# Editing a nanobody against a bacterial YprB ribonuclease H-like domain-containing protein

Target sequence: MEKSKNILVLDVETQKSFKEIGKSKAMSLSKLKVSVVCTYDYLPGEYASYEEKDMVKFEQRLQTADLLVGFNIRRFDMAVLQPYLFKTVDQLPVLDLLDDIEKARGHRASLDSVARATVKEGKSGDGVEALVLFKEGRMEELKKYCLDDVRLTKNVYEYGCREGKVYFTSTWDFKTYEIPVNWKQATSEFLQRKSALKTDFPTSLF

Starting nanobody, numbered sequentially along the chain: QVQLQESGGGLVQAGGSLRLSCAASGNILSNNPAGWYRQAPGKEREFVAAINLAVFTIYADSVKGRFTISRDNAKNTVYLQMNSLKPEDTAVYYCASNSGTYWGQGTQVTVSS

Modelled complex:
């Protein structure tokens, strides 16, 4: 994957769980609130983290990316982000890595199970959940957790682009399944499109 | 039919204050980002301020520190508090919602020296 491409890998952590906000998923996701957003930006080749207070700066980068890559971001991360944004997420150029796994297997998989099976890496740390880290004010540990998820997502994405496939180990039968993916071609198609979001949004009609 | 209606404009002396209001029929202001724009005679419409659902705000550099945007979702209303007004703030002020999908008719603000 070319490091000079305008591609942003992202992951969002929340302040609240589903249990805390009720039962309607479509309405409820926007109420989870951002604790931290982490990115890997292929243009400068750098990781970054953004707290809730930094969401204006984050949106400036989000709305100018030619492609957004993530794991389960189409349904989850975009909905959590929408209240913080000045432009709608509906037109953002998203490649959600979970989509291909869900299509092939008929069910969802965790990033950890895909990363372990595909790139032989898993989530690091002692298993303290992101919500616990946020509740306890342990923001540096939360950022490290979130950046680790971005790193795993980036590595799975690059593997899938290179090899045309990823793997998933089922927790039900403990078998490893090969999932064909076409992320290299999908990426090329996104990058060939003009981004409608390349201008600084504070200087346009908004 | 969604309608946005500005009010609170008028004539004020430099250094003075005005508070603009934008009310809507329906829930357009309570469910979407909203903003204020202005257009002086012979100039293009320019961004003034915006507020999103999480109550984050952005301002044009020319008004930062003098103007404050706020919202009252229970009243489906957005406000612009304008302090320390200058003659160069003279313009028609427009309320907009949903990234410019909906616009009001505008309210005149005239700041005399």
């Amino acid at each position: 994957m070319e490091k000079s491409k305008n591609i942003l890998v992202l992951d969002v952590e929340t302040q609240k769980s589903f249990k805390e906000i009720g039962k309607s998923k479509a309405m409820s996701l926007s109420k989870l609130k951002v604790s931290v957003v982490c990115t890997y930006d292929y243009l400068p080749g750098e990781y970054a983290s953004y707290e809730e207070k930094d969401m204006v700066k984050f949106e400036q980068r989000l709305q100018t990316a030619d492609l957004l890559v993530g794991f389960n971001i189409r349904r989850f991360d975009m909905a959590v982000l929408q209240p913080y944004l000045f432009k709608t997420v509906d037109q953002l150029p998203v490649l959600d890595l979970l989509d291909d796994i869900e299509k092939a297997r008929g069910h969802r998989a965790s990033l950890d199970s895909v990363a372990r099976a595909t790139v032989k890496e898993g989530k690091s740390g002692d298993g303290v959940e992101a919500l616990v880290l946020f509740k306890e004010g342990r923001m540096e540990e939360l950022k490290k957790y979130c950046l680790d998820d971005v790193r795993l997502t980036k590595n799975v994405y690059e593997y899938g682009c290179r090899e045309g496939k990823v793997y998933f180990t089922s927790t039900w039968d403990f078998k490893t399944y090969e999932i064909p993916v076409n992320w290299k071609q999908a990426t090329s198609e996104f990058l060939q499109r003009k981004s409608a979001l390349k201008t600084d949004f504070p200087t346009s009609l908004f | 039919q969604v309608q946005l209606q500005e009010s609170g404009g008028g004539l004020v002396q430099a250094g003075g204050s005005l508070r603009l209001s934008c009310a809507a029929s329906g829930n357009i202001l309570s469910n979407n980002p909203a903003g204020w724009y202005r257009q002086a005679p012979g100039k293009e419409r320019e961004f003034v301020a915006a507020i999103n659902l999480a109550v984050f705000t952005i301002y044009a550099d020319s008004v930062k520190g003098r103007f404050t945007i706020s919202r009252d979702n229970a009243k489906n209303t957005v406000y612009l508090q304008m302090n320390s007004l200058k003659p160069e703030d003279t313009a028609v002020y427009y309320c907009a919602s949903n990234s410019g999908t909906y616009w009001g008719q505008g309210t005149q603000v005239t700041v005399s020296s």

All structures and effects of edits described here are computed, not measured.

## P33S + N52S + F56K

Computationally, this variant binds far less favorably than the starting design. Originally, binder P33 and N52 touch target F86, N52 hydrogen-bonds to the backbone of target Y84, and binder F56 lies against target K53, V56 and Y84. The variant has no reliable placement, though lost nonpolar contact is a plausible cause.

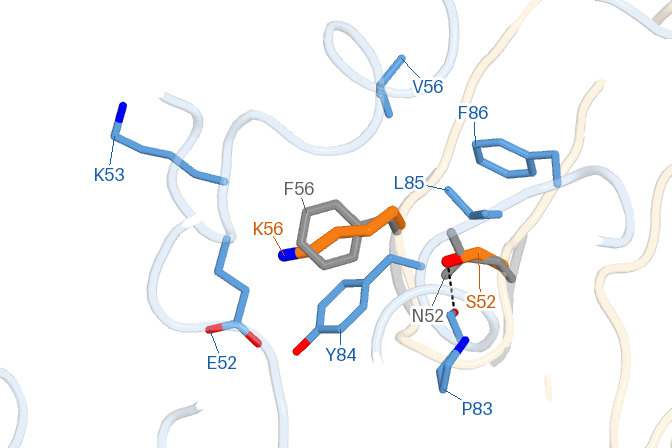
F56K and N52S near target V56, Y84 and F86, with old side chains gray, new ones orange and target residues blue. Here and below, any dashes link polar atoms that lie close in one sampled model; the discussion ignores those that don't recur across predictions.

## I51N + F56I + I58R

Predicted binding is sharply diminished. In the binder's CDR2 loop, I51 only grazes target F86, while I58 rests against target V56 and F86. Arginine may suit that greasy surface poorly, but the variant cannot be placed with confidence. The starting sequence remains the working design.

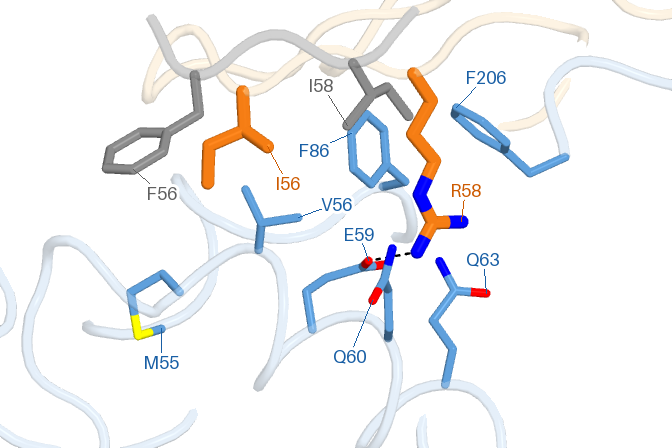
F56I and I58R near target M55, V56 and F86.

## N31T + F56W

After these edits, the binder is predicted to hold the target more tightly, and both carry forward. Binder residue 31, in CDR1, makes no lasting contact either way. The larger W56 keeps target V56 and Y84 and trades K53 for nonpolar M55, while binder N52 gains a hydrogen bond to the backbone of target P83. Tryptophan is the likelier contributor, though it is not tested alone.

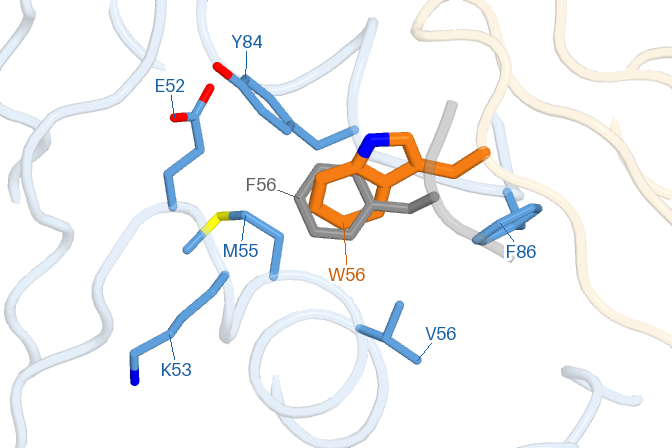
F56W beside target K53, M55, V56 and Y84.

## I58T + S99Y

With this pair, the modelled hold loosens greatly. In the working design, binder I58 touches target F86, and S99, in CDR3, touches target K87. Threonine makes the first site more polar and tyrosine may crowd the second, but no dependable structure emerges to show which matters.

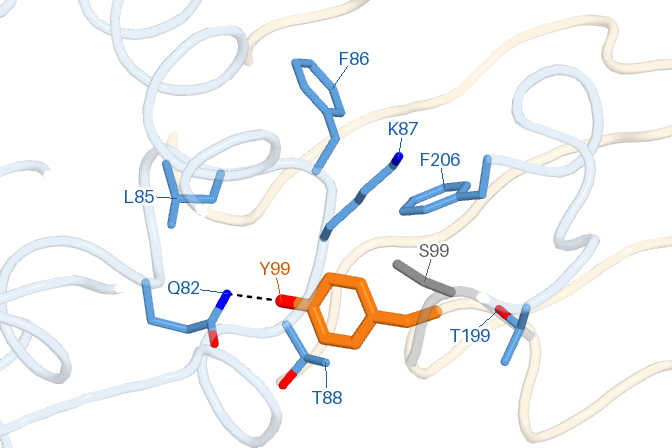
S99Y near target F86, K87 and T88.

## S99N + G100F

Following these edits, predicted binding is enhanced, and the variant becomes the working design. Binder N99 keeps serine's contact with target K87 and adds hydrogen bonds to the backbone and side chain of target T88. Where glycine had no steady partner, binder F100 meets target F201, as does framework Y37. The polar pairing, the aromatic cluster or both could explain the gain.

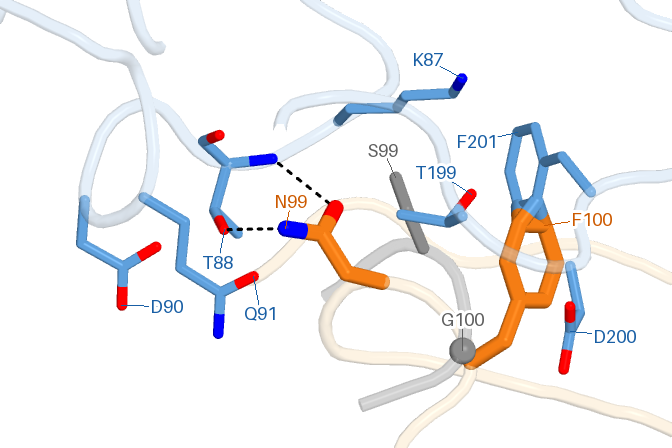
S99N and G100F near target K87, T88 and F201.

## N32Y + I58V + F100H

These edits are predicted to be detrimental to binding. Binder residue 32 still touches target T88, and V58 keeps isoleucine's partners, target F86 and L205. The clearer change is that H100 only brushes target P202, and both it and binder Y37 lose target F201. The more polar ring probably supports that cluster less well.

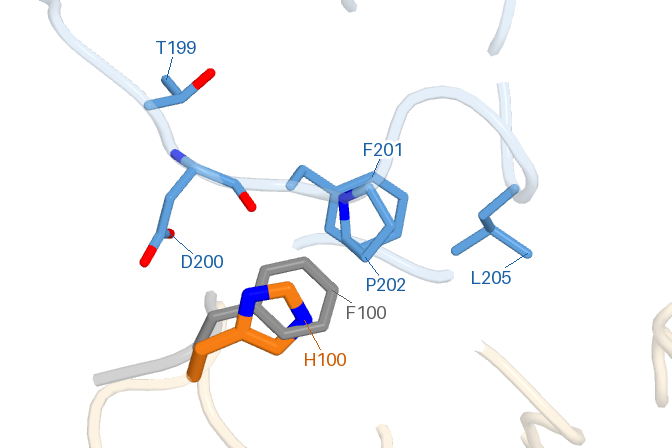
F100H near target F201 and P202.

## I58F + F100Q

Computationally, this variant compares very unfavorably with the working design, and the binder shifts position. Its F58 keeps target F86 but loses L205, as does framework F47. Binder Q100 finds no steady partner, and Y37 again leaves target F201. Losing these nonpolar contacts near the target's C-terminus plausibly explains the drop.

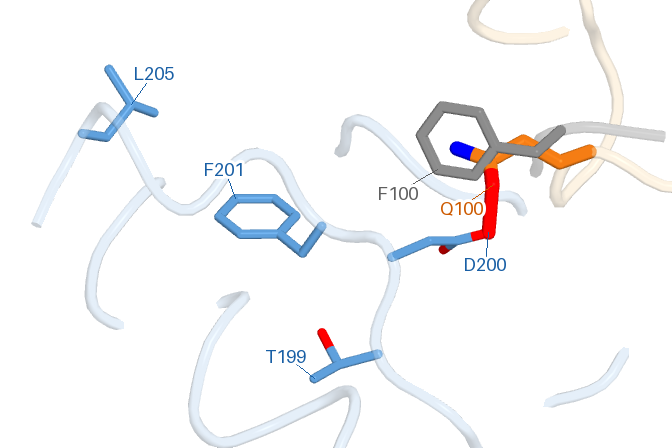
F100Q near target F201 and L205.

## N32R + P33H

Predicted binding is greatly diminished. Before these CDR1 edits, binder N32 touches target T88, and P33 lies against target F86 and K87. Replacing proline may loosen the loop, and arginine adds positive charge near a lysine, but the variant's placement is too uncertain to confirm either idea.

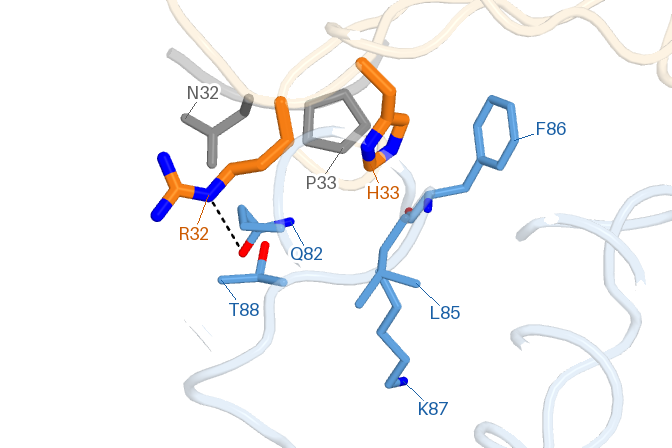
N32R and P33H near target F86, K87 and T88.

## A54V + W56N + I58V

After these edits, the binder is expected to hold on much more loosely. It shifts, and V54 touches target Y84 but lacks alanine's backbone hydrogen bond to target P83. Small, polar N56 only skims the surface that tryptophan covered, and V58 exchanges target F86 and L205 for V56. CDR2 appears to lose both backbone pairing and nonpolar cover.

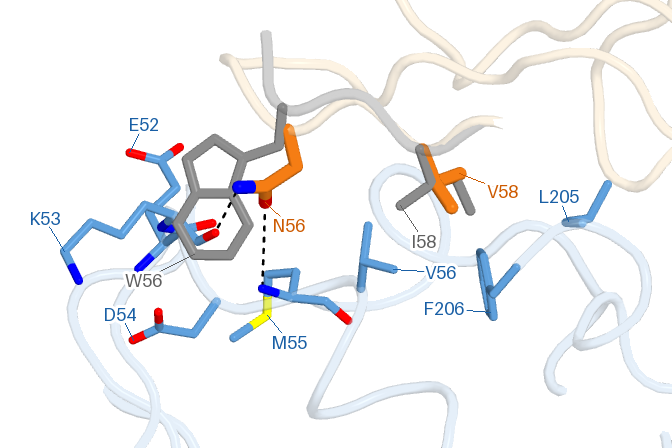
W56N and I58V near target M55, V56 and L205, with the old binder laid onto the new pose.

## N52S + F100D

With this pair, the predicted hold loosens markedly. The shorter binder S52 keeps the hydrogen bond to the backbone of target P83 but loses the one to Y84. Charged D100 makes no stable contact where phenylalanine met target F201, and binder W56 loses target M55 and V56. Either edit could be responsible.

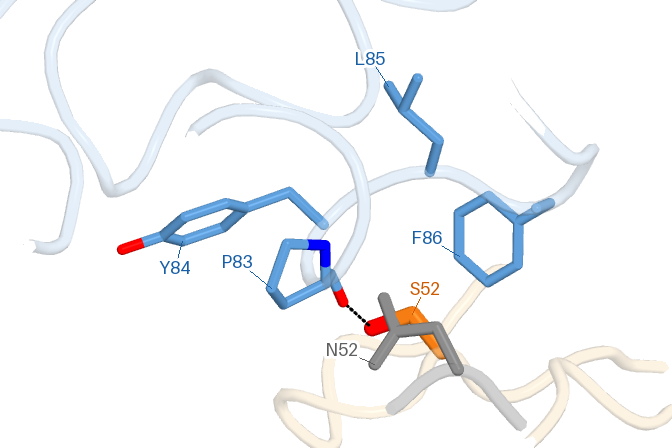
N52S beside target P83, Y84 and F86.

## W56F + F100H

Following these edits, computed binding is strongly reduced. Binder F56 keeps target K53, V56 and Y84 but swaps M55 for E52. Binder H100 now touches target L205 and F206 and hydrogen-bonds to the L205 backbone, yet the cluster around target F201 is gone. The new contacts apparently do not repay those lost.

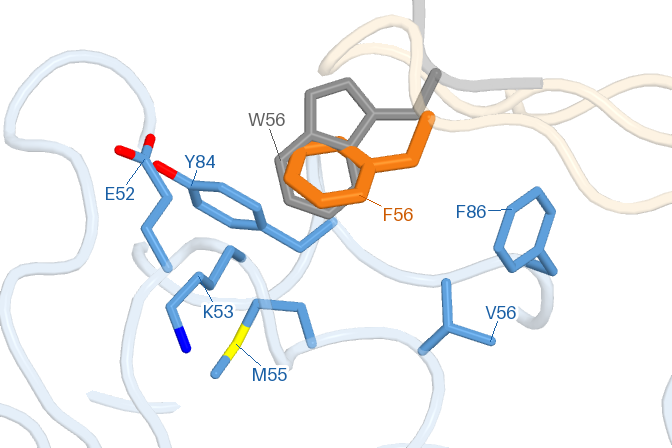
W56F beside target E52, M55, V56 and Y84.

## W56I + N98L + T101P

This combination is predicted to benefit binding, and all three edits carry forward. The binder repositions, and I56 keeps target M55 and Y84 while exchanging K53 and V56 for F86. Binder I58 picks up target V56. Binder L98 grazes target F86 and L205 instead of T88, and residue 101 still has no steady contact.

Better nonpolar fit may outweigh the hydrogen bonds lost from binder N52 to target P83 and from binder N99 to target T88. No edit is isolated, and isoleucine at 56 fared badly alongside I51N + I58R, so context seems to matter.

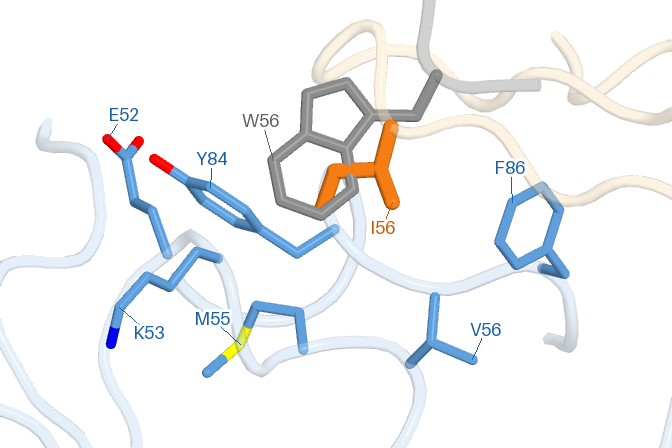
W56I beside target M55, Y84 and F86.

## I56F + A96I + N99T

Computationally, this variant binds far less favorably than the working design. Binder F56 gives up target M55 and F86 for E52, K53 and V56, keeping Y84. Binder residue 96 has no steady contact either way, and T99 only brushes target T88, where N99 no longer has a lasting hold. The change at 56 is the most visible suspect.

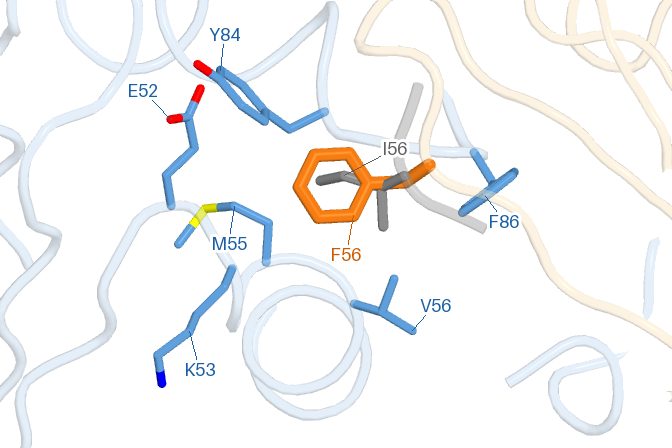
I56F beside target E52, K53, M55 and F86.

## I56L + L98D

Modelled binding is steeply diminished. Binder L56 keeps target M55 and Y84 but trades F86 for V56. Binder D98 touches target F206, placing a charge against a nonpolar residue. That mismatch or the lost F86 contact could be costly, despite new contacts from binder F47 and A96 to target T203 and F206, respectively.

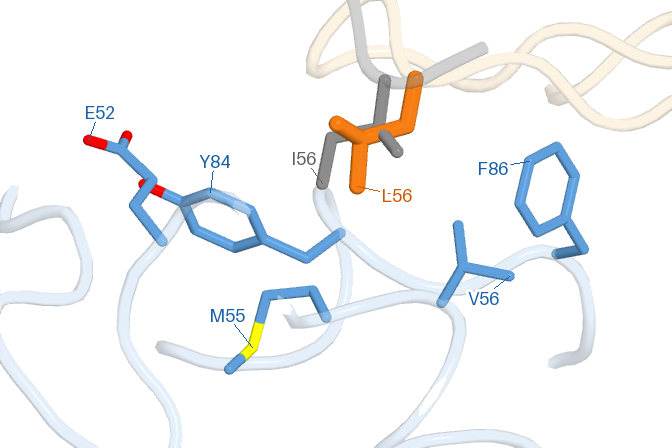
I56L beside target M55, V56, Y84 and F86.

## I51L + N52I + P101R

After these edits, the predicted hold is far looser. Binder I51 and P101 have little or no target contact beforehand, whereas N52 nestles against target Y84, L85 and F86. Isoleucine's side chain cannot make its hydrogen bond to the Y84 backbone. That is a plausible cause, but the variant yields no trustworthy structure.

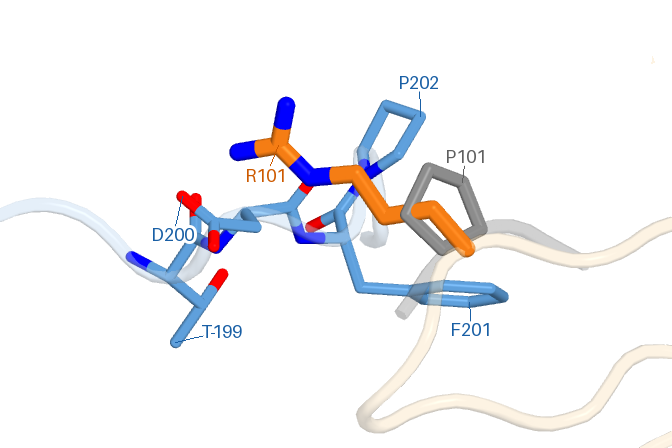
P101R near target F201 and P202, with the variant laid onto the earlier design's pose.

## What the predictions favor

The best design carries N31T + F56I + N98L + S99N + G100F + T101P. It is predicted to bind far better than the start, with a confidently modelled interface.

Final sequence: QVQLQESGGGLVQAGGSLRLSCAASGNILSTNPAGWYRQAPGKEREFVAAINLAVITIYADSVKGRFTISRDNAKNTVYLQMNSLKPEDTAVYYCASLNFPYWGQGTQVTVSS

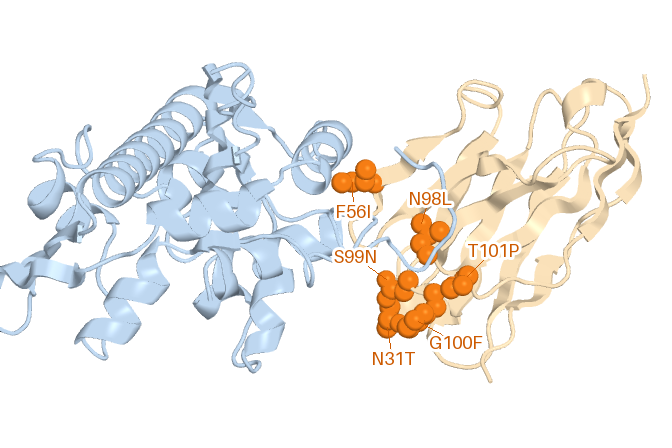
The whole final complex, with the target pale blue, the binder pale orange and side chains that differ from the start as orange spheres.

CDR2 carries most of this interface. The predictions favor asparagine at binder 52, hydrogen-bonded to the backbone of target Y84, and L53 and A54 pairing their backbones with target P83. They also favor nonpolar cover for target F86, supplied by binder P33, A50, I56 and I58. In this design, I56 also reaches target M55 and Y84, while I58 reaches target V56 and L205, sharing the latter with framework F47.

Phenylalanine at binder 100 outperforms the polar replacements tried, although neither it nor N99 is among the final design's main contacts. Because edits always come in groups, each preference is an inference. The predictions argue against replacing binder P33, N52 or I58, and against polar or charged side chains at binder 56, 58 and 100.